Interviewer: What is the target?

Designer: It is an archaeal protein containing a pyruvate:ferredoxin oxidoreductase core domain.

Interviewer: The target sequence is: MPRMDEETQTTLVRRLCDKIRKNKEKITRSEEFLLEDADVVIIAYGTPARSARAAVRAARKRGVKAGLLRLITLWPFPENVVKKVAKKAKHIVVCEMNYGQMVKEVMRYCTEDKISFLPKLGEYPPTIDEILQVITQK

The starting design, a 69-residue minibinder, is: GIDDYNYMNRFIDRLLRTMSEEEAIAAFAAEFERLAAENGGEVDEDFREMYEDYREDLALDFLAMELAQ

Co-folded model of the target and the binder:
Amino acid sequence: MPRMDEETQTTLVRRLCDKIRKNKEKITRSEEFLLEDADVVIIAYGTPARSARAAVRAARKRGVKAGLLRLITLWPFPENVVKKVAKKAKHIVVCEMNYGQMVKEVMRYCTEDKISFLPKLGEYPPTIDEILQVITQK
Amino acid sequence: GIDDYNYMNRFIDRLLRTMSEEEAIAAFAAEFERLAAENGGEVDEDFREMYEDYREDLALDFLAMELAQ
Repeated sequence: MPRMDEETQTTLVRRLCDKIRKNKEKITRSEEFLLEDADVVIIAYGTPARSARAAVRAARKRGVKAGLLRLITLWPFPENVVKKVAKKAKHIVVCEMNYGQMVKEVMRYCTEDKISFLPKLGEYPPTIDEILQVITQK
Repeated sequence: GIDDYNYMNRFIDRLLRTMSEEEAIAAFAAEFERLAAENGGEVDEDFREMYEDYREDLALDFLAMELAQ
């Protein structure tokens, strides 16, 4: 039986959702996970973001300073937060389930040599192992 | 483990397409309980972490669907 459903965690997520709902036009629609000290940052939205979070945790257990910038929606694109991540991170991994809609936007703010693109075409998002392999090679 | 994460990703995708957020939260909790039982009934720290992560992700996914209309 899961026993991880603490009121404090539920309250924090609810506050984020409420804040975004109340401020749809004014607020950046992204979530930052372990970005403050991250050397390698995954940028993802949609289903890949769930795999990416787990891969970040797995990388951290192996001593790799990974973080996740989750875009809650791709549009409107959160230029300011992506610019900040692009300047600070040593490497960026872009995960998406298409031929590069998001990676084209990310490339406006950093050079190609800083980006690894991990596309996953098909029915399933990238696996945690696939993402972790890319993160740990950096 | 990793197989549980991948399974729950597919499970969550199905919930997002087929029911309301309230219904999805209940279904998600029930499926996690089922998985805990399959793992011998003991919930280790990694399994607790997965539950908390995916519960947070579920809320964010419903918000994303709402914002995309």

Where does it sit?

Designer: Its first and third helices face an arginine-rich surface that includes the target's R50, R53, R57 and R70, bordered by loops. Every structure and outcome here is computed, not measured.

Interviewer: What does the mutation I2T do?

Designer: The binder's I2, in helix 1, rests against target D129. With threonine, predicted binding is about the same. T2 only grazes target I128 and D129, while the pose shifts and binder I25 and F28 reach target V13, perhaps compensating. We keep the starting design.

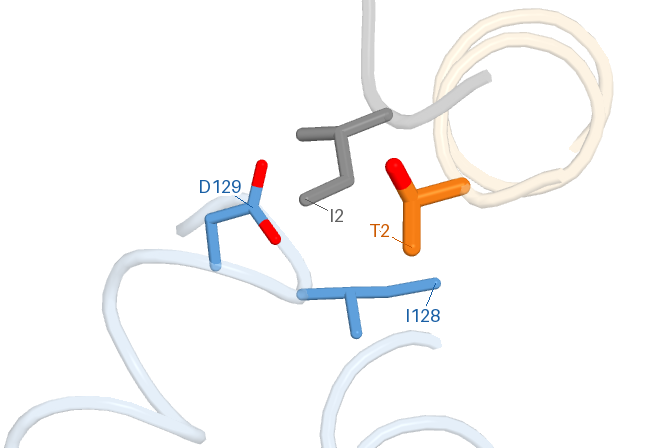
I2T beside target I128 and D129, with the old side chain gray, the new one orange and target residues blue. These views use one predicted model apiece and draw its polar contacts as dashes; the text goes by what most predictions agree on, which may be fewer bonds.

Interviewer: And L63E, in helix 3?

Designer: The leucine lies against target C17, I20 and R21. This mutation is predicted to stabilize the complex. In a shifted pose, E63 forms a salt bridge with target R29 and touches I72, which binder L60 now reaches too. The new charge pair probably favors this placement. This candidate becomes the current lead.

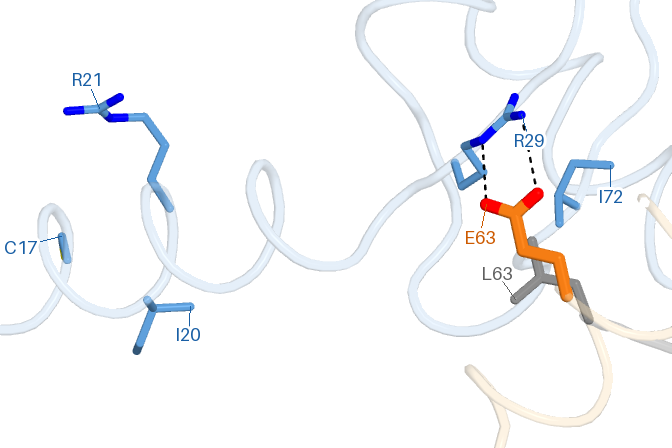
L63E with target C17, I20, R21, R29 and I72.

Interviewer: What about Y5E, in helix 1?

Designer: The tyrosine contacts target A54 and I128. The candidate is a poorer predicted binder. Glutamate retains only I128, and a charge may be unwelcome beside that hydrophobic side chain.

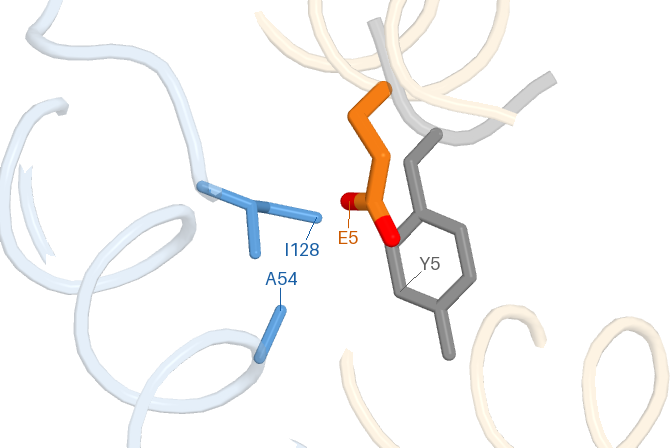
Y5E with target A54 and I128.

Interviewer: How does D46E fare?

Designer: D46, in helix 3, pairs with target K61. Predicted binding hardly changes, so the current lead stays. E46 has no lasting target contact, suggesting that this salt bridge is dispensable.

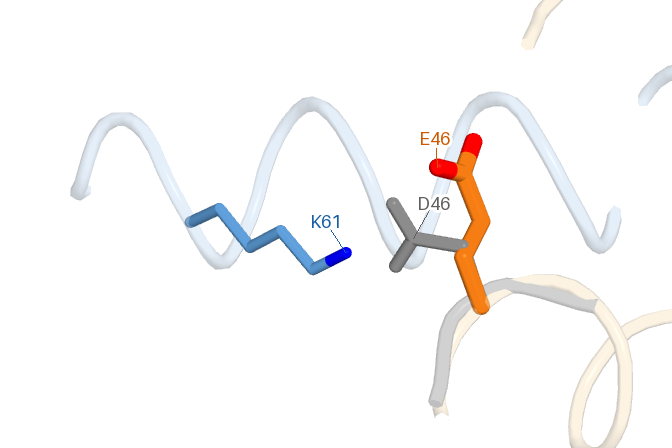
D46E near target K61.

Interviewer: And the similar swap E52D?

Designer: E52, also in helix 3, makes no consistent contact with the target. The candidate is about level with the current lead in predicted binding and is not kept. Aspartate makes no regular contact either, and it preserves the charge.

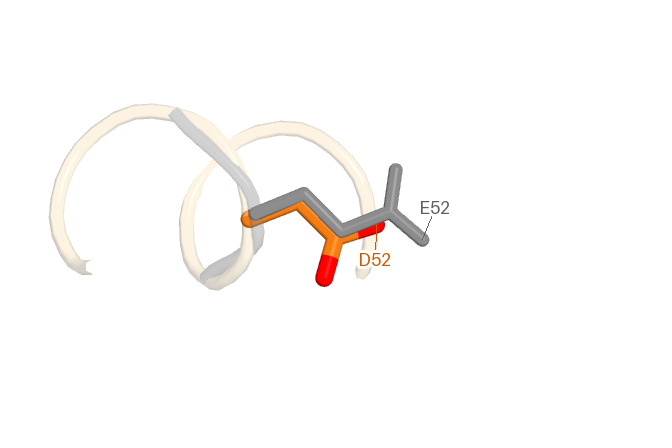
E52D, with no target residue close enough to draw.

Interviewer: What happens with A64E?

Designer: This alanine, late in helix 3, sits against target I72. The mutation is predicted to destabilize the complex. E64 keeps that contact and gains a salt bridge to target R70, but binder D57 no longer lies against R70. The larger side chain may disturb an arginine that already has acidic partners.

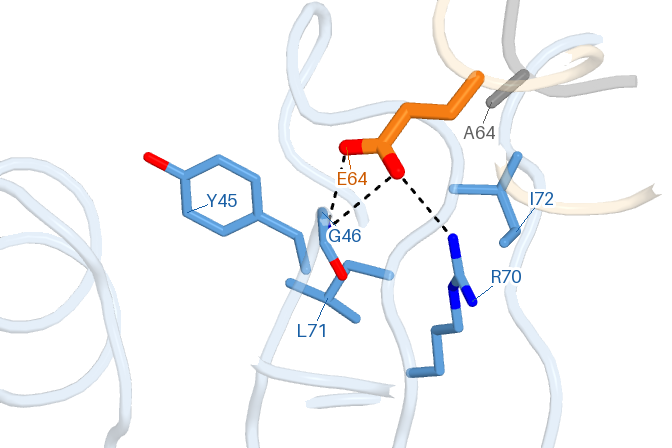
A64E with target Y45, G46, R70, L71 and I72.

Interviewer: What about going smaller, with A64G?

Designer: Removing the methyl group that meets target I72 gives a poorer predicted binder. Glycine only brushes I72 and T73, and binder E49 loses its bridge to target K61. Alanine probably offers a snug fit, along with better helix support than glycine.

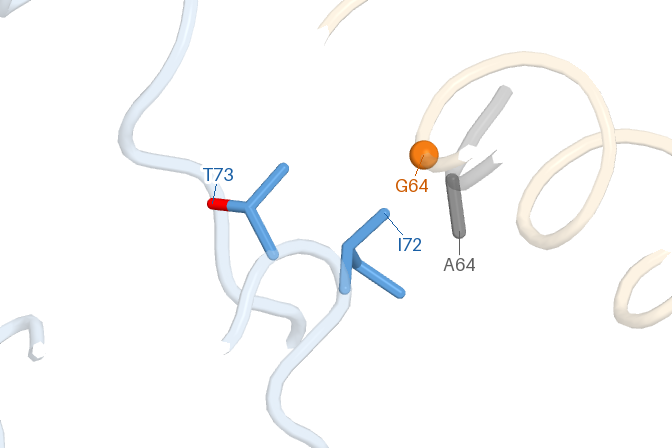
A64G with target I72 and T73.

Interviewer: What does L60W do?

Designer: L60, in helix 3, nestles among target E31, R70 and I72. Tryptophan is predicted to destabilize the complex greatly. No reliable pose emerges, plausibly because the large ring cannot fit where leucine does.

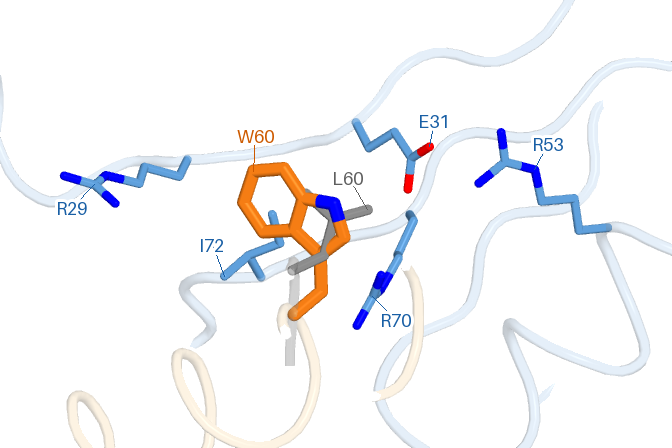
L60W with target R29, E31, R53, R70 and I72.

Interviewer: And L58M, in the same helix?

Designer: L58 has no persistent contact with the target. The candidate is a better predicted binder and becomes the current lead. Methionine has no such contact either, and binder Y5 loses touch with target A54. The contacts don't explain the gain, though packing within the binder might.

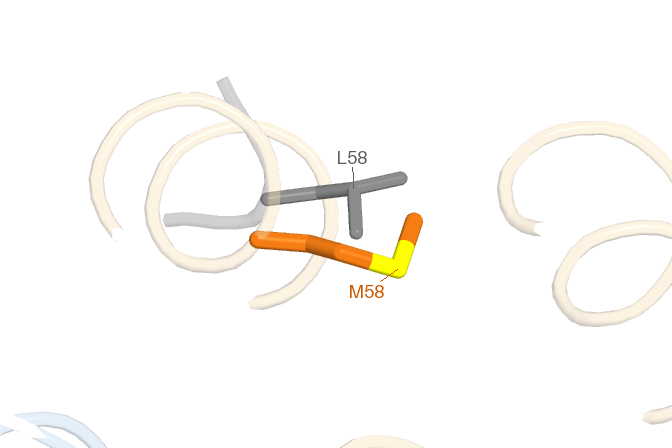
L58M, with no target residue within drawing range.

Interviewer: What if E63L restores the original leucine?

Designer: E63 bridges to target R29 and touches I72. Reverting it gives a far poorer predicted binder. The pose shifts, leucine settles against target I20 and K24, and binder L67 loses target T73. This supports the idea that the R29 pairing positions the end of helix 3.

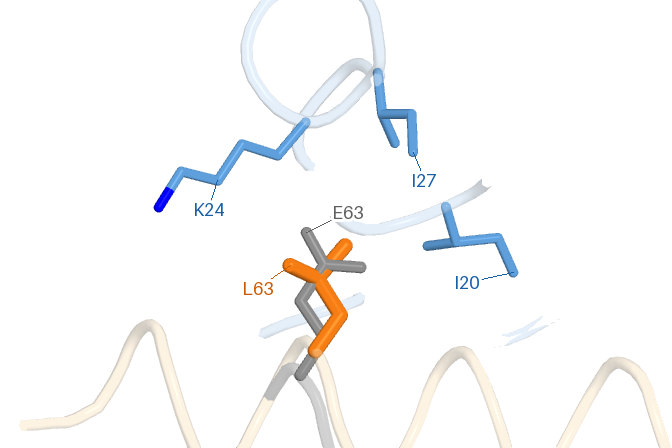
E63L with target I20, K24 and I27, the old binder laid onto the new pose.

Interviewer: How about I12L, in helix 1?

Designer: The isoleucine leans on target R50. Leucine is predicted to destabilize the complex severely, and no dependable pose is found. The two side chains are the same size but branch differently, so shape may matter here.

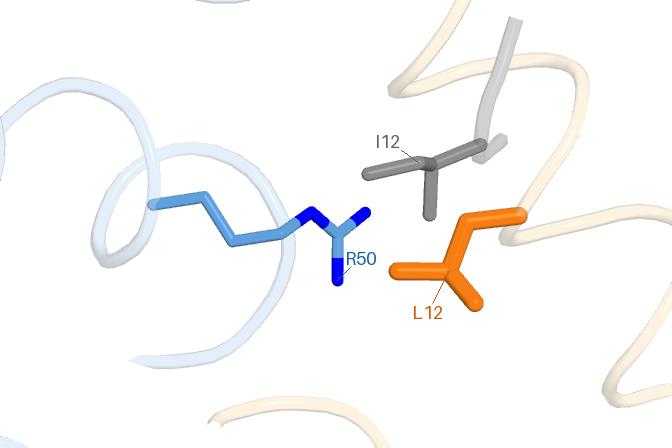
I12L beside target R50.

Interviewer: And I12N?

Designer: This puts a polar side chain in place of the isoleucine against target R50. It too is a much poorer predicted binder, with no trustworthy placement. Asparagine presumably supplies neither isoleucine's shape nor its hydrophobic surface.

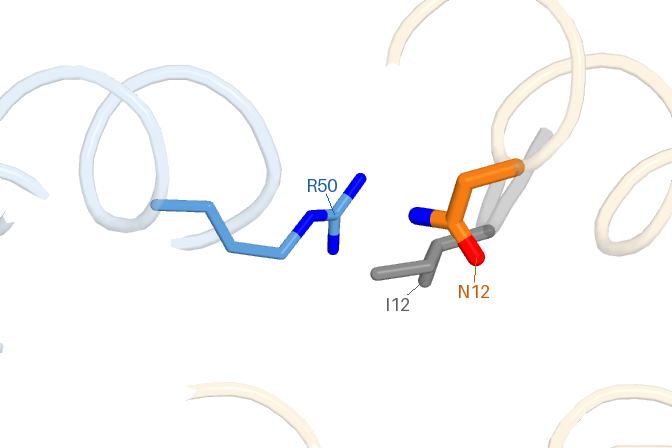
I12N beside target R50, the variant laid onto the earlier design's pose.

Interviewer: What comes of D53E?

Designer: The binder's D53, in helix 3, forms salt bridges with the target's R53 and R57. Lengthening it is predicted to destabilize the complex sharply. The pose becomes uncertain even though the charge is preserved, which suggests the carboxylate must sit at aspartate's reach.

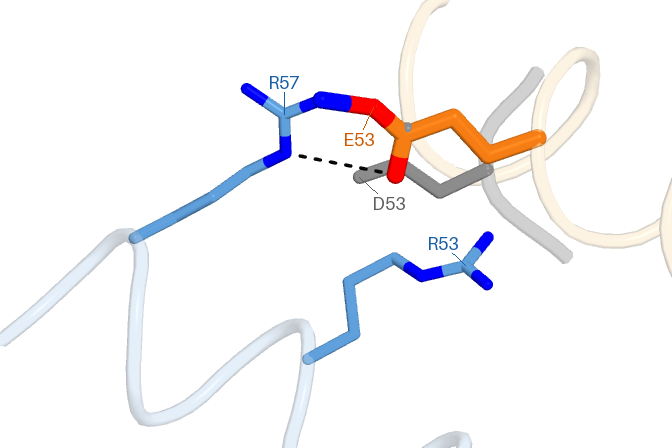
D53E with target R53 and R57.

Interviewer: What about Y5G?

Designer: In the current lead, the tyrosine touches only target I128. Glycine is predicted to stabilize the complex, and we carry it forward. G5 scarcely reaches I128, but binder I2 now meets target I128 and D129, and binder N6 hydrogen-bonds to the I128 backbone. Removing the side chain may let helix 1 settle closer, which glutamate would not allow.

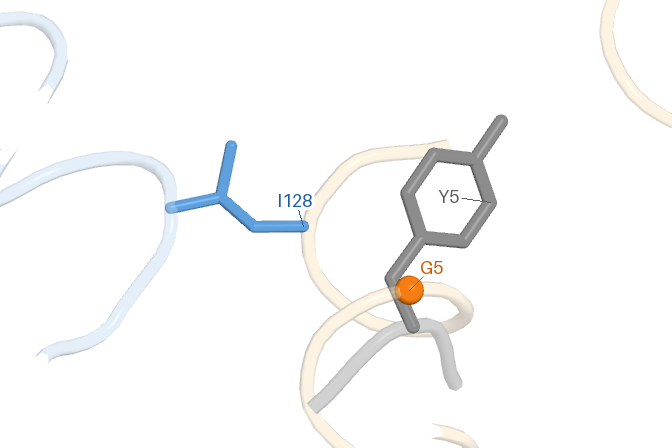
Y5G beside target I128.

Interviewer: How does I12F compare?

Designer: Replacing the isoleucine against target R50 with a ring makes a poorer predicted binder. F12 still touches R50, but binder N9 loses its backbone hydrogen bond and close packing with that arginine. Together with leucine and asparagine, this points to a need for isoleucine's particular shape.

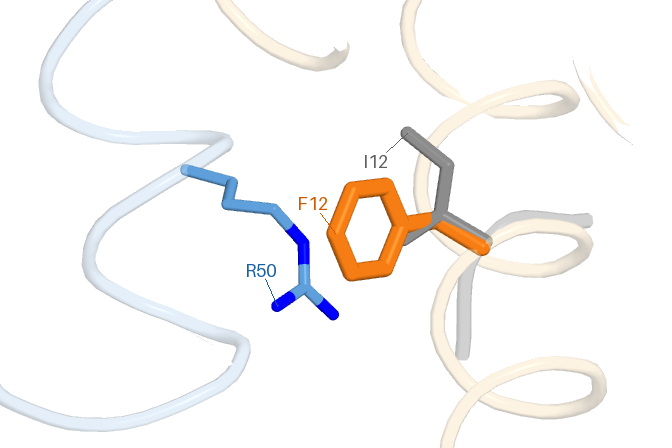
I12F beside target R50.

Interviewer: And its neighbor, with D13F?

Designer: D13 hydrogen-bonds to target T47 and forms a salt bridge with R50. The mutation is predicted to destabilize the complex substantially. Phenylalanine lies against target T47 and P125 but can make neither polar interaction, the likely cost. Binder E63 and L67 also lose contacts.

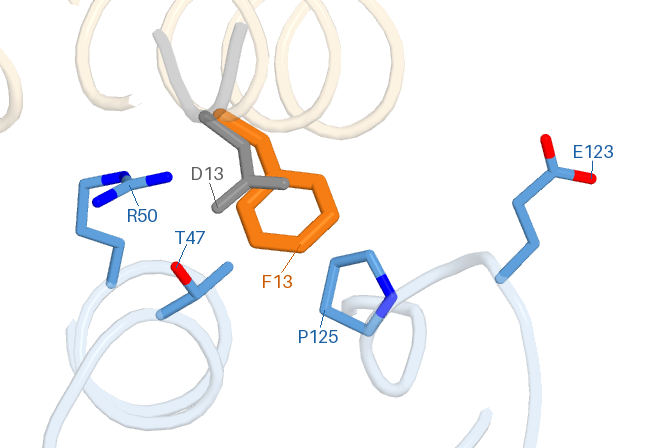
D13F with target T47, R50, E123 and P125.

Interviewer: What does L16F do, farther along helix 1?

Designer: L16 just skims target R50. With phenylalanine, the candidate is a poorer predicted binder. The ring finds no regular partner on the target, and so small a contact change leaves the loss unexplained.

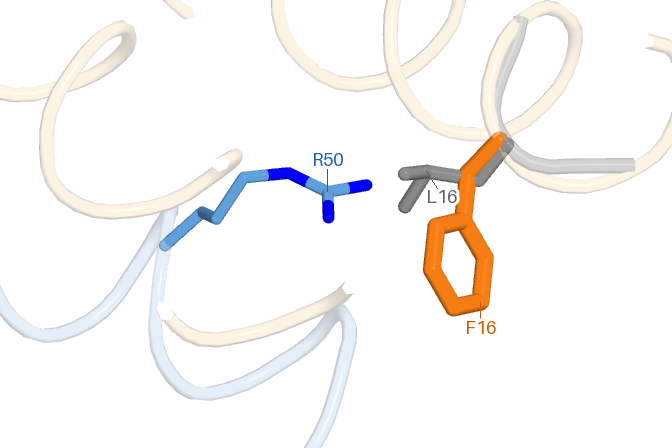
L16F near target R50.

Interviewer: What about D53I?

Designer: The aspartate lies against target R53 and R57 and pairs with both charges. A far poorer predicted binder results. Isoleucine touches target R53, A54 and R57 without salt bridges, and binder N6 loses its hydrogen bond to target I128. Given the glutamate result, this position seems to need both negative charge and short length.

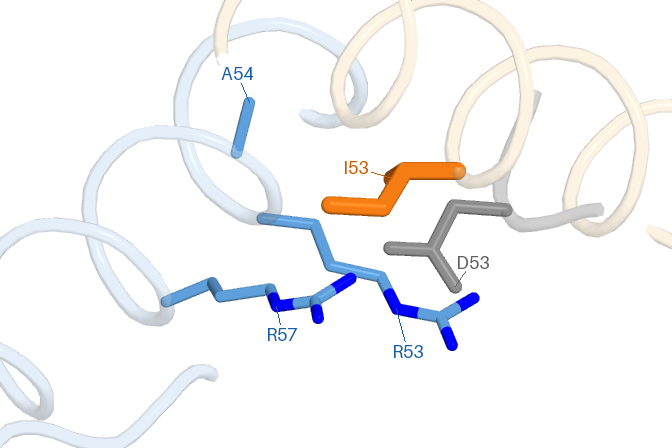
D53I with target R53, A54 and R57.

Interviewer: And E49Q?

Designer: E49, in helix 3, rests along target R57 and forms a salt bridge with it. Predicted binding is essentially unchanged, and the current lead stands. Glutamine keeps the contact without the charge, perhaps tolerated because binder D53 also pairs with R57.

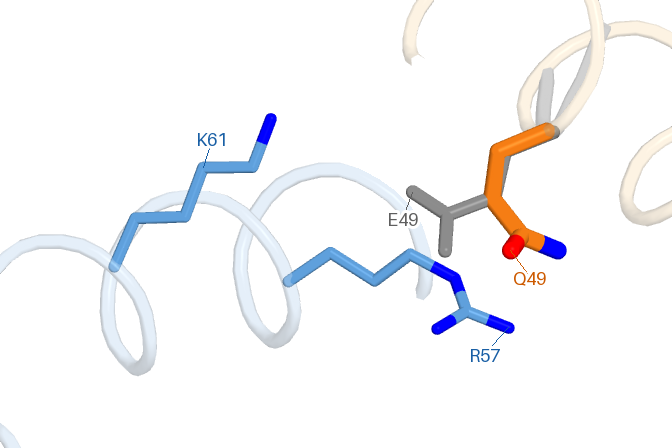
E49Q with target R57 and K61.

Interviewer: Which design comes out best overall?

Designer: The one carrying L63E, L58M and Y5G. It is a far better predicted binder than the start, with a confidently modelled interface.

Its sequence is: GIDDGNYMNRFIDRLLRTMSEEEAIAAFAAEFERLAAENGGEVDEDFREMYEDYREDMALDFEAMELAQ

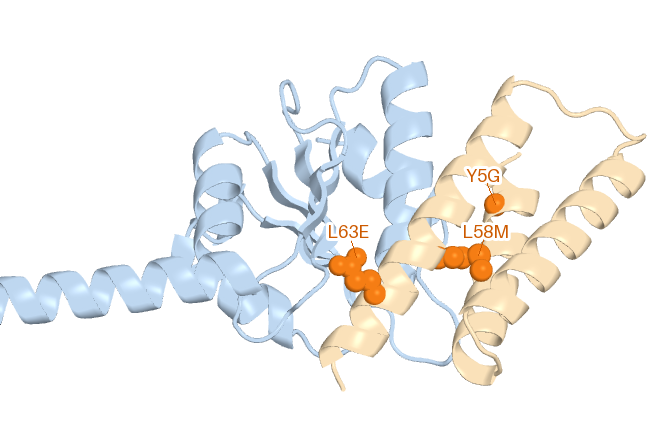
The final complex, with the target pale blue, the binder pale orange and side chains that differ from the start as orange spheres.

Interviewer: So what does this target want from a binder?

Designer: The predictions favor acidic side chains precisely placed against its arginines. That means binder D13 for target T47 and R50, the short D53 for R53 and R57, and E63 for R29. Binder D57 and D61 also pair with target arginines, and N6 and N9 supply hydrogen bonds, though none of these is mutated here.

Closely fitting nonpolar residues are favored too: isoleucine at binder position 12 against target R50, and leucine at 60 and alanine at 64 against I72. Glycine is preferred at 5, apparently making room near target I128, and methionine at 58, for unclear reasons. Positions 2, 46, 49 and 52 tolerate the changes tried.

The predictions argue against large rings at 12, 13, 16 and 60, glutamate at 5 or 64, and glycine at 64. They also warn against assuming that a conservative swap is safe at 12 or 53, where even leucine for isoleucine or glutamate for aspartate sharply weakens predicted binding.